Biochemist: The site on this DUF4180 domain-containing protein from the Sinorhizobium/Ensifer group mixes aromatic rings with acidic and basic side chains. How does a binder cover the rings while accommodating the charges? Our starting point is a 90-residue minibinder.

Target: MEQLIEIANTRILQCADEGTPLRAAGDANDFLGDAWAHTADMLAIPVARLGPDFLDLSTRVAGEVFQKFVNYRMKCAIVGDISVALEGSKALRDFVRETNKGNALWFVRDFDELRIKLAGAA

Starting binder: SMSVREIALEIIREVLEAFAREGVKLDDKHIERVLKKVLKIRSDDQIKKFMKDFLDIMAKIAKKYPPEIKKKLEKELEKLKKEFEKKTGQ

Predicted complex (target, then binder):
Amino acid sequence: MEQLIEIANTRILQCADEGTPLRAAGDANDFLGDAWAHTADMLAIPVARLGPDFLDLSTRVAGEVFQKFVNYRMKCAIVGDISVALEGSKALRDFVRETNKGNALWFVRDFDELRIKLAGAA
Amino acid sequence: SMSVREIALEIIREVLEAFAREGVKLDDKHIERVLKKVLKIRSDDQIKKFMKDFLDIMAKIAKKYPPEIKKKLEKELEKLKKEFEKKTGQ
Repeated sequence: MEQLIEIANTRILQCADEGTPLRAAGDANDFLGDAWAHTADMLAIPVARLGPDFLDLSTRVAGEVFQKFVNYRMKCAIVGDISVALEGSKALRDFVRETNKGNALWFVRDFDELRIKLAGAA
Repeated sequence: SMSVREIALEIIREVLEAFAREGVKLDDKHIERVLKKVLKIRSDDQIKKFMKDFLDIMAKIAKKYPPEIKKKLEKELEKLKKEFEKKTGQ
């Protein structure tokens, strides 16, 4: 079940594990609609909601999805264990490292790590 | 004649008014972000792409409401989508 939570004055929509998978940029509109309906400033999207090509950067799926979130000023955290994908792709390792330095799009292992990142960004 | 940007701003206003008539209001901050983005985009083609996504996002929101409200909102969205396409040469 999706939940609306607040951490460090950020309203976060915790997306359910089940629902529309992020397979292409068009799927991001479902997530944006959910966020707007709940008045959320950040989407926390579990790894289970990612389509099979999302973490393969050569497909451009992640880039297109994230650009749409930026266009609507919706912050995003991908929550869960992606270690297998990281082991298989230097490009993904580099991307995750660089994006986690910013404040718009993060990869975190769990909500405890998300909470720490939000507290540090405040 | 109106520019693509001016048409987009008018269509956004009409969509928001139609939703408000059915009791469905977005938070002011999300509205402001949408309006500011339309004002910043330089390319007419990129404004059209942004508007296609905006209308689809609003359709996703409409689907969350009971059938009577959903039907009214979807009908209004389709009308306004066609109006935008006609006015901008789509």

Structural biologist: All the structures and shifts in binding here come from computation, not measurement. The binder's second and third helices lie over the target's helical residues W36 and Y72. Around those rings, the target presents acidic D30, D34 and D41 and basic R11, K68 and R73.

Biochemist: What happens with K to S at position 37 and M to Q at position 58 of the binder?

Structural biologist: Predicted affinity is higher, and this mutant becomes the working design. In helix 2, K37 rested against target N71, whereas the short serine hydrogen-bonds to that residue's backbone and to target R73. In helix 3, Q58 only grazes target W36, which methionine packed against, and binder I31 replaces I57 on that ring. The hydrogen bonds plausibly help, but the substitutions aren't tested separately.

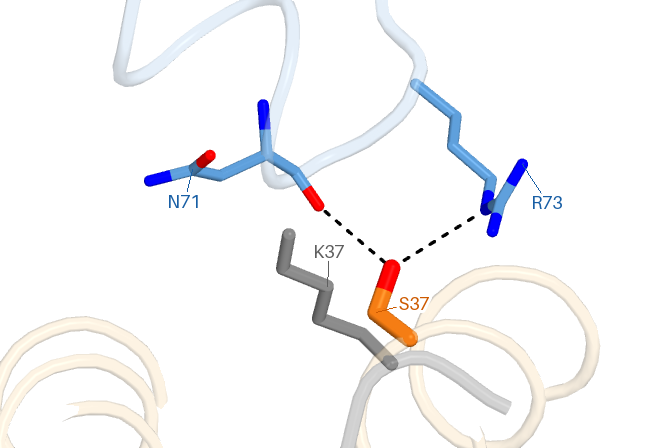
K to S at position 37 near target N71 and R73, with the old side chain gray, the new one orange and target residues blue. Here and below, any dashes link polar atoms that lie close in one sampled model; the text follows the consensus of the predictions, so the two can differ.

Biochemist: With those kept, what about D to E at position 27 and F to Q at position 50?

Structural biologist: The mutant is far less likely to bind, by the model, which finds no reliable placement for it. Binder D27, in a loop, lay against target T39, and F50, in helix 3, against target N71 and Y72. Exchanging an aromatic face for a polar amide seems the bigger disruption.

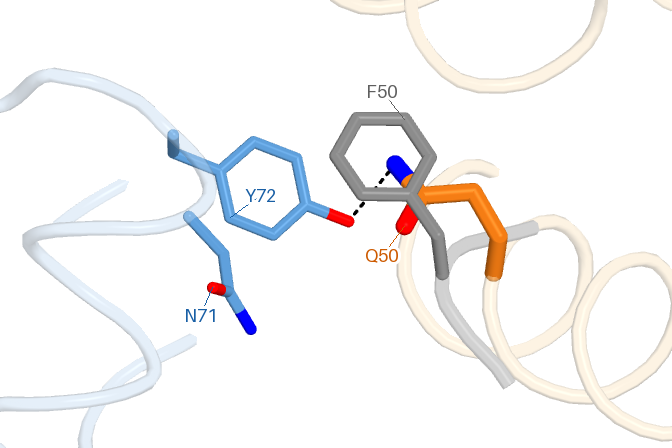
F to Q at position 50, beside target N71 and Y72.

Biochemist: And K to R at position 36 with I to Q at position 57?

Structural biologist: The predicted effect is strongly negative, with no trustworthy pose. Binder K36 hardly reached target R73, but I57, in helix 3, sat against target N29, L32 and Y72. Glutamine may be too polar for that largely greasy spot.

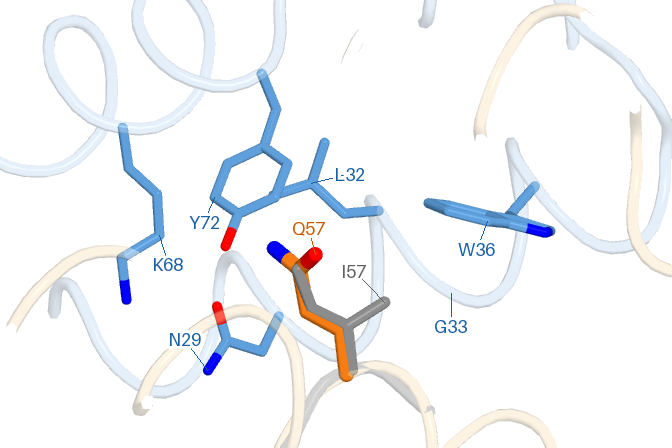
I to Q at position 57, overlaid on the earlier design's pose, with target L32, W36 and Y72.

Biochemist: Suppose we make R to E at position 33 and I to W at position 61.

Structural biologist: That pair is predicted to diminish binding sharply, and the arrangement becomes uncertain. Binder R33 formed a salt bridge with target D41, while I61 fitted against target G33 and W36. Glycine lets a neighboring helix approach closely, so tryptophan may simply lack room.

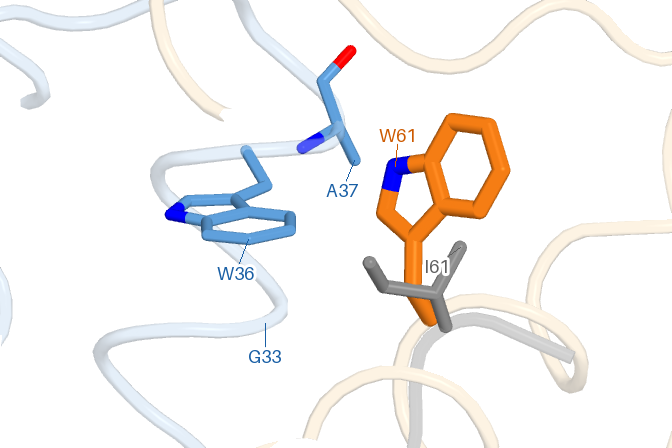
I to W at position 61, facing target G33, W36 and A37.

Biochemist: How about F to I at position 50 and K to Y at position 60?

Structural biologist: Predicted affinity is much lower, and no dependable complex emerges. The binder gives up both the ring that met target Y72 and the helix 3 lysine that paired with target D30. Either loss could matter.

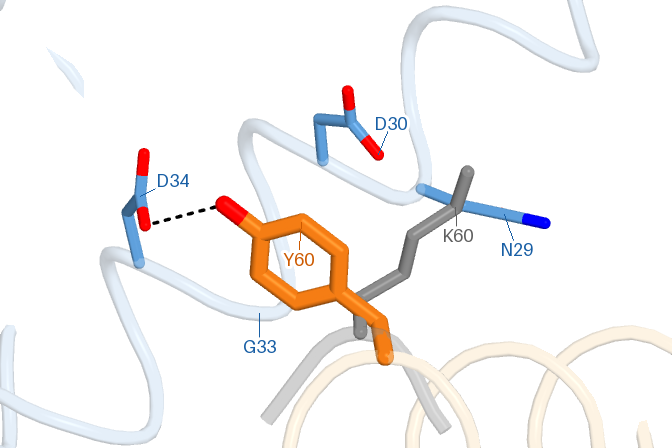
K to Y at position 60, near target N29 and D30.

Biochemist: What comes of K to E at position 29 and F to W at position 50?

Structural biologist: The predicted effect is heavily negative. In helix 2, binder E29 trades lysine's salt bridge with target D41 for one with target R11. W50 still packs against target Y72 and hydrogen-bonds to the backbone of target N71. However, binder I31 and V34 lose their contacts with target W36 and Y72, respectively, so the larger ring may unsettle the surrounding fit.

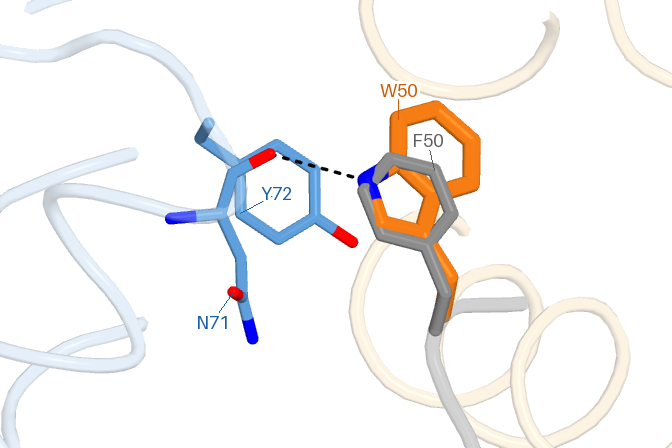
F to W at position 50, with target N71 and Y72.

Biochemist: Take D to S at position 27 and R to P at position 33.

Structural biologist: Predicted affinity is lower. Binder S27 scarcely reaches target T39. P33 still touches target R73 but cannot pair with target D41, and binder S37 loses its hydrogen bond to target N71. Proline, lacking a backbone NH, may distort helix 2.

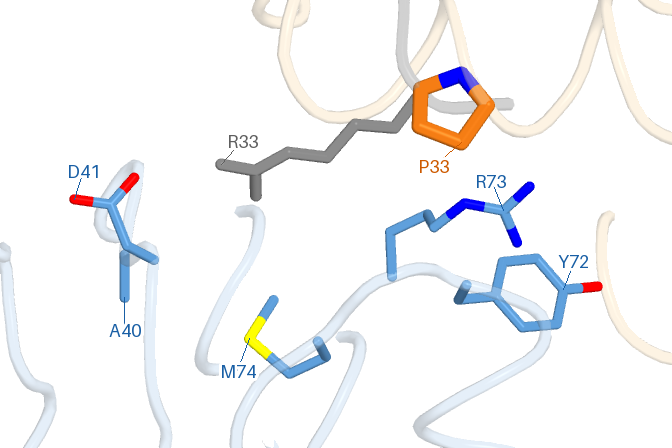
R to P at position 33, near target D41 and R73.

Biochemist: What about D to A at position 27 and H to V at position 30?

Structural biologist: Predicted affinity is essentially unchanged, so the working design stays. Binder A27 keeps the contact with target T39, and V30 covers target W36 and T39 as histidine did. Histidine's hydrogen bond to the backbone of target A40 disappears, but binder R33 supplies one, perhaps compensating.

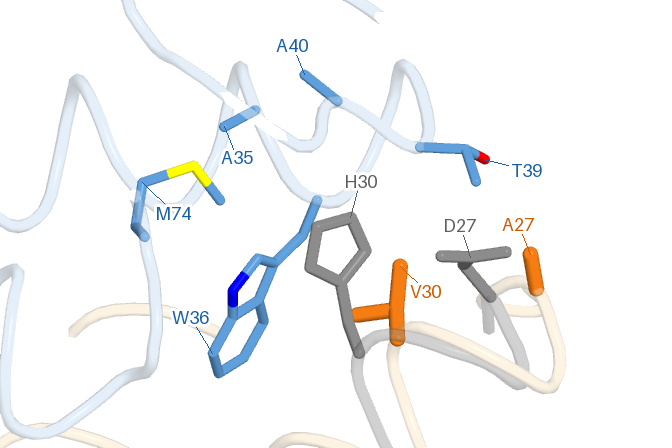
H to V at position 30 and D to A at position 27, near target W36, T39 and A40.

Biochemist: And R to Y at position 33 with I to L at position 61?

Structural biologist: The predicted effect is neutral, and neither is kept. Binder Y33 lies against target R73 without the bridge to target D41, suggesting that bridge is dispensable. L61 stays on target W36 while exchanging target G33 for A37.

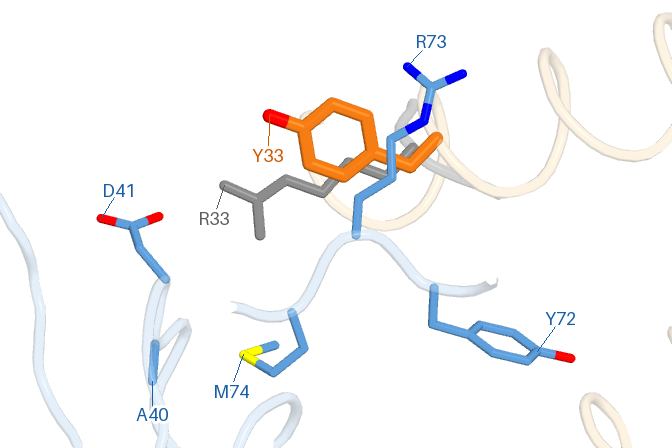
R to Y at position 33, beside target D41 and R73.

Biochemist: Consider K to F at position 29 and K to R at position 36.

Structural biologist: This mutant is less likely to bind, by the model. Binder F29 touches target D41 but offers it no countercharge. Meanwhile, R36 in helix 2 presses against target R73, bringing positive charges together. Either could be responsible.

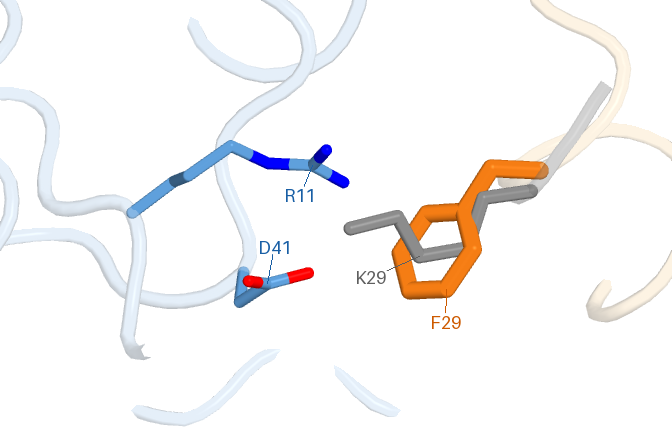
K to F at position 29, with target R11 and D41.

Biochemist: What do L to Y at position 26 and D to N at position 53 do?

Structural biologist: They are predicted to diminish binding greatly. Binder Y26 reaches from the loop to target W36, where leucine had no consistent contact, but binder I31 leaves that ring. In helix 3, N53 hydrogen-bonds to target N29 and K68, replacing aspartate's salt bridge to K68. A neutral amide may be a poor replacement for that charge.

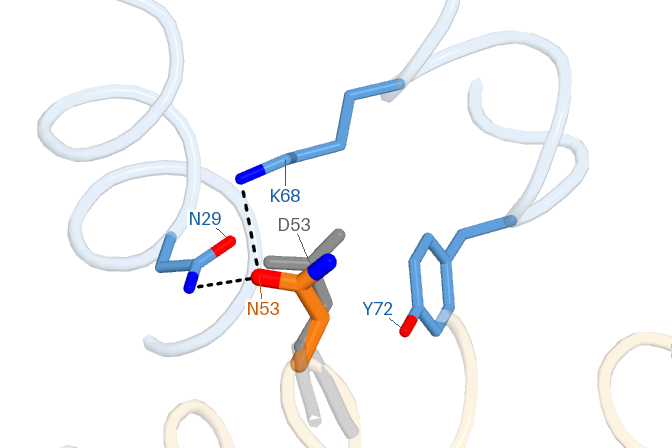
D to N at position 53, among target N29, K68 and Y72.

Biochemist: How does F to G at position 54 fare with K to F at position 60?

Structural biologist: Predicted affinity is far lower. Binder G54 retains a backbone hydrogen bond to target Y72 but has no side chain to cover target W36, and glycine tends to destabilize helices. F60 lies across target D30, G33 and D34, probably a poor exchange for lysine's salt bridge to D30.

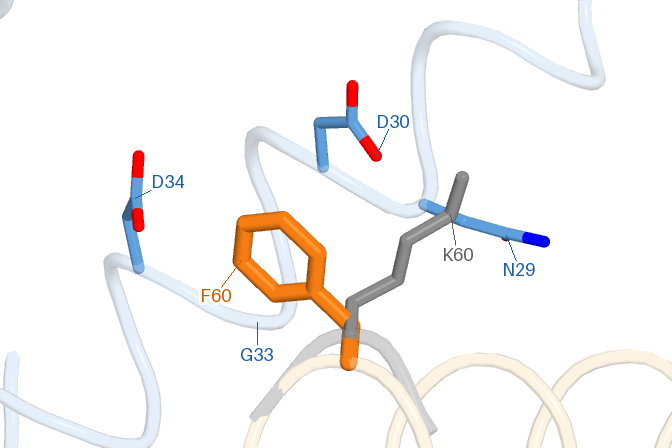
K to F at position 60, near target D30, G33 and D34.

Biochemist: What about L to E at position 26 and K to R at position 29?

Structural biologist: The predicted effect is negligible, and the working design stands. Binder E26 only brushes target W36. R29 adds a hydrogen bond to the backbone of target T39, but like lysine it pairs with target D41 while sitting near positive R11, so the charge balance is similar.

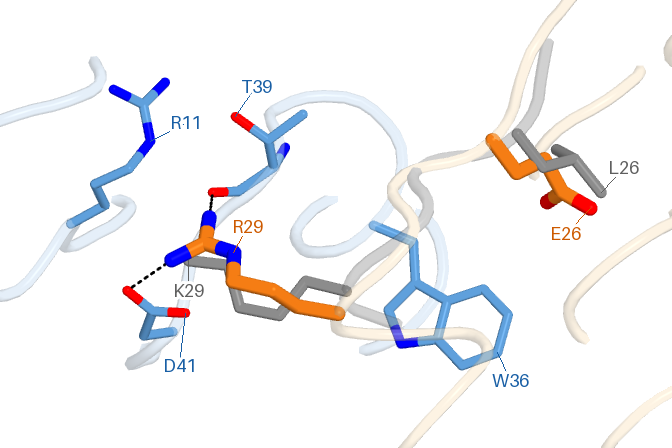
K to R at position 29 and L to E at position 26, with target R11, W36, T39 and D41.

Biochemist: And R to D at position 33 with I to V at position 61?

Structural biologist: These are predicted to boost binding, and both enter the working design. Binder D33 gives up the bridge to target D41 but still touches target R73, now without a like charge. The smaller V61 keeps its contacts with target G33 and W36. Elsewhere, binder D27 pairs with target R11 and F54 settles against target Y72. The helices may seat better, though neither substitution can take sole credit.

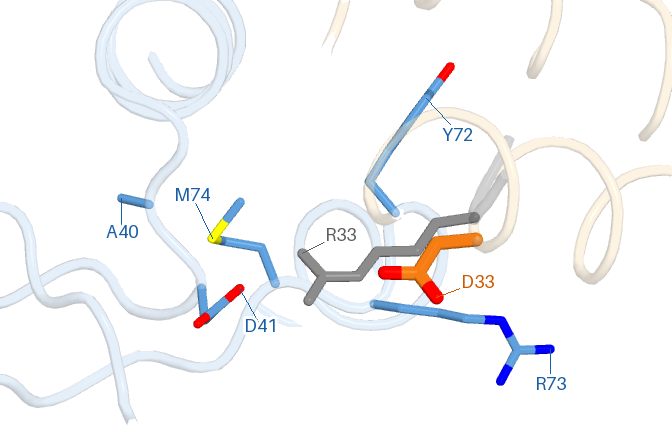
R to D at position 33, near target D41, Y72 and R73.

Biochemist: From there, what about D to S at position 33 and D to Q at position 53?

Structural biologist: By the model, the mutant is much less likely to bind. Binder S33 still touches target R73, and Q53 keeps aspartate's contacts with target N29, K68 and Y72, except for the salt bridge to K68. Binder F50 also leaves target N71. Removing acids beside basic target residues may explain the drop.

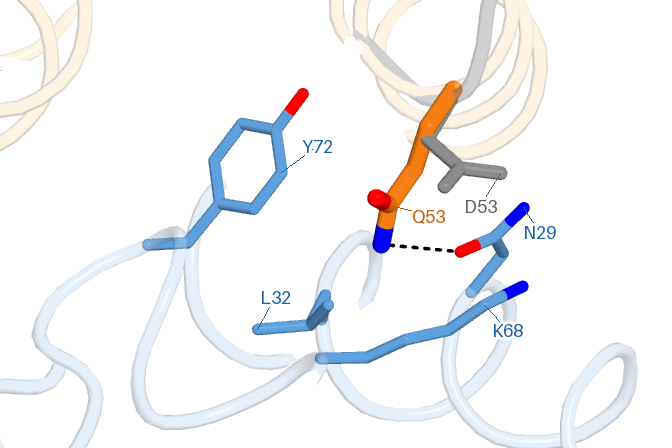
D to Q at position 53, with target N29, K68 and Y72.

Biochemist: Suppose we make F to G at position 50 and V to I at position 61.

Structural biologist: The predicted effect is severely negative. Binder G50 hardly meets target Y72, and F54 loses its backbone hydrogen bond to that residue. I61 touches target G33 and W36 just as valine did, and earlier working designs carried it, so the missing ring is the likelier cause.

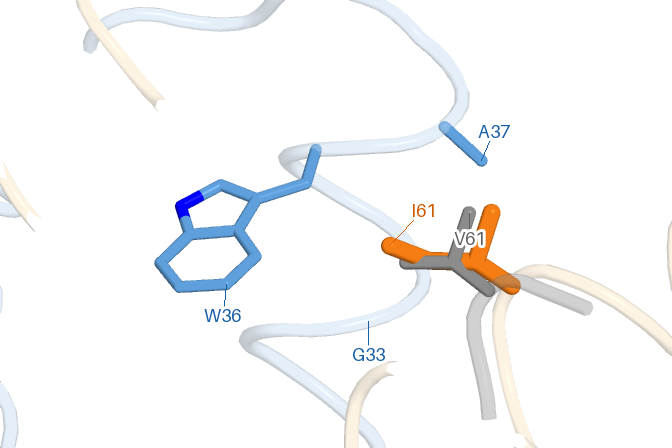
V to I at position 61, facing target G33 and W36.

Biochemist: What happens with H to F at position 30 and I to L at position 57?

Structural biologist: Predicted affinity is drastically lower, with no credible pose. Phenylalanine cannot make binder H30's hydrogen bond to target A40, but neither could the tolerated valine. Bulk there, or leucine's different branching against target L32 and Y72, may be the trouble.

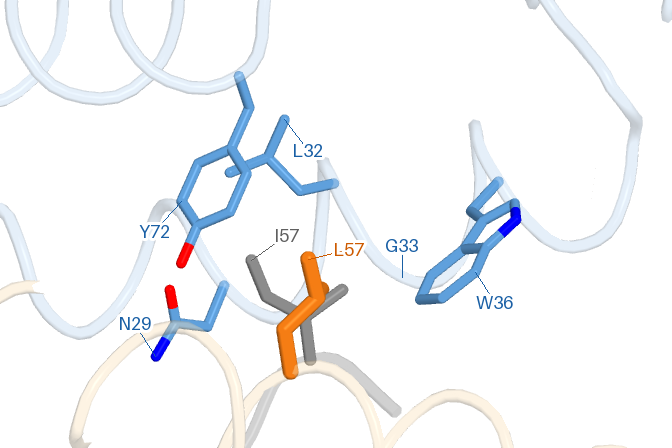
I to L at position 57, among target L32, W36 and Y72.

Biochemist: And D to E at position 33 with K to H at position 60?

Structural biologist: The pair is predicted to diminish binding. Binder E33 gains a salt bridge with target R73, but the mostly neutral H60 offers target D30 a hydrogen bond in place of lysine's ion pair. Binder D27 also loses its bridge to target R11. Those losses may outweigh the gain.

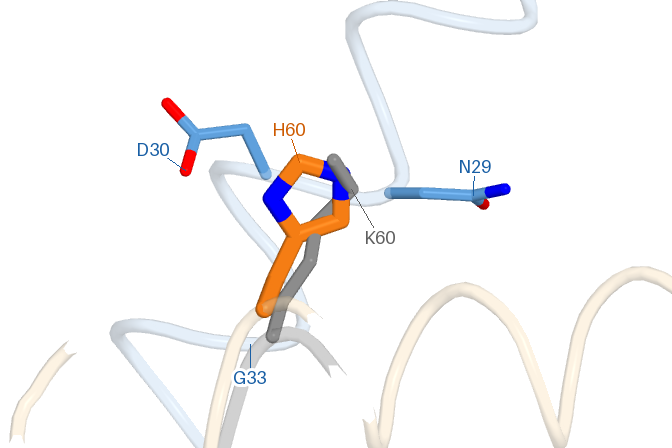
K to H at position 60, beside target N29 and D30.

Biochemist: How about K to E at position 40 and D to W at position 53?

Structural biologist: Predicted affinity is much lower. In helix 2, binder E40 turns a like-charge encounter with target R73 into a salt bridge. W53 still lies against target K68 and Y72, but loses the bridge to K68 and the hydrogen bond to target N29. Each mutant lacking this aspartate fares badly, which points to position 53.

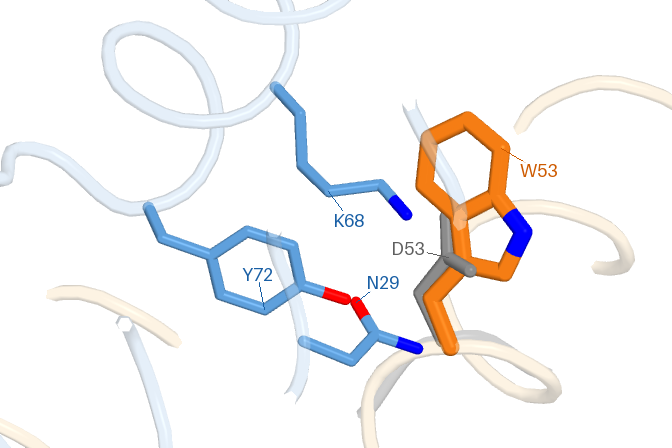
D to W at position 53, near target N29, K68 and Y72.

Biochemist: Which design comes out best overall?

Structural biologist: The one combining R to D at position 33, K to S at position 37, M to Q at position 58 and I to V at position 61. Its predicted affinity is far higher than the starting binder's, and its modelled interface is confident.

Final binder: SMSVREIALEIIREVLEAFAREGVKLDDKHIEDVLKSVLKIRSDDQIKKFMKDFLDIQAKVAKKYPPEIKKKLEKELEKLKKEFEKKTGQ

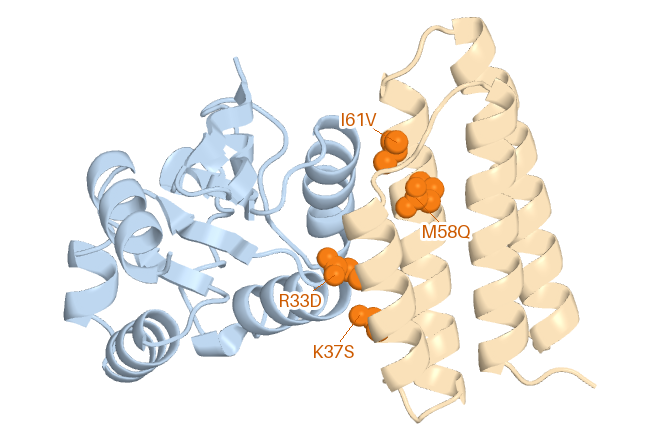
The whole final complex, with the target pale blue, the binder pale orange and side chains that differ from the start as orange spheres.

Biochemist: So what does this target want from a binder?

Structural biologist: The substitutions came in pairs, so individual preferences are inferences. The predictions favor close nonpolar packing over target W36 and Y72, carried by binder F50, F54 and I57, with I31 and V34 alongside. Position 61 suits a modest aliphatic side chain such as valine, and position 30 takes histidine or valine.

Around that core, they favor aspartate at binder position 53 for target K68, lysine at 60 for target D30, and lysine or arginine at 29 near target D41. Binder K64 pairs with target D34 but is never varied. Facing target R73, the best design has a small hydrogen-bonding serine at 37 and aspartate at 33.

The predictions argue against replacing binder F50, F54 or I57, even with something similar at 50 or 57, and against removing the charges at 53 and 60. Large rings at 30 or 61, proline at 33 and arginine at 36 also look unfavorable. A new salt bridge at the rim is not expected to make up for disturbing the core or its neighboring ion pairs.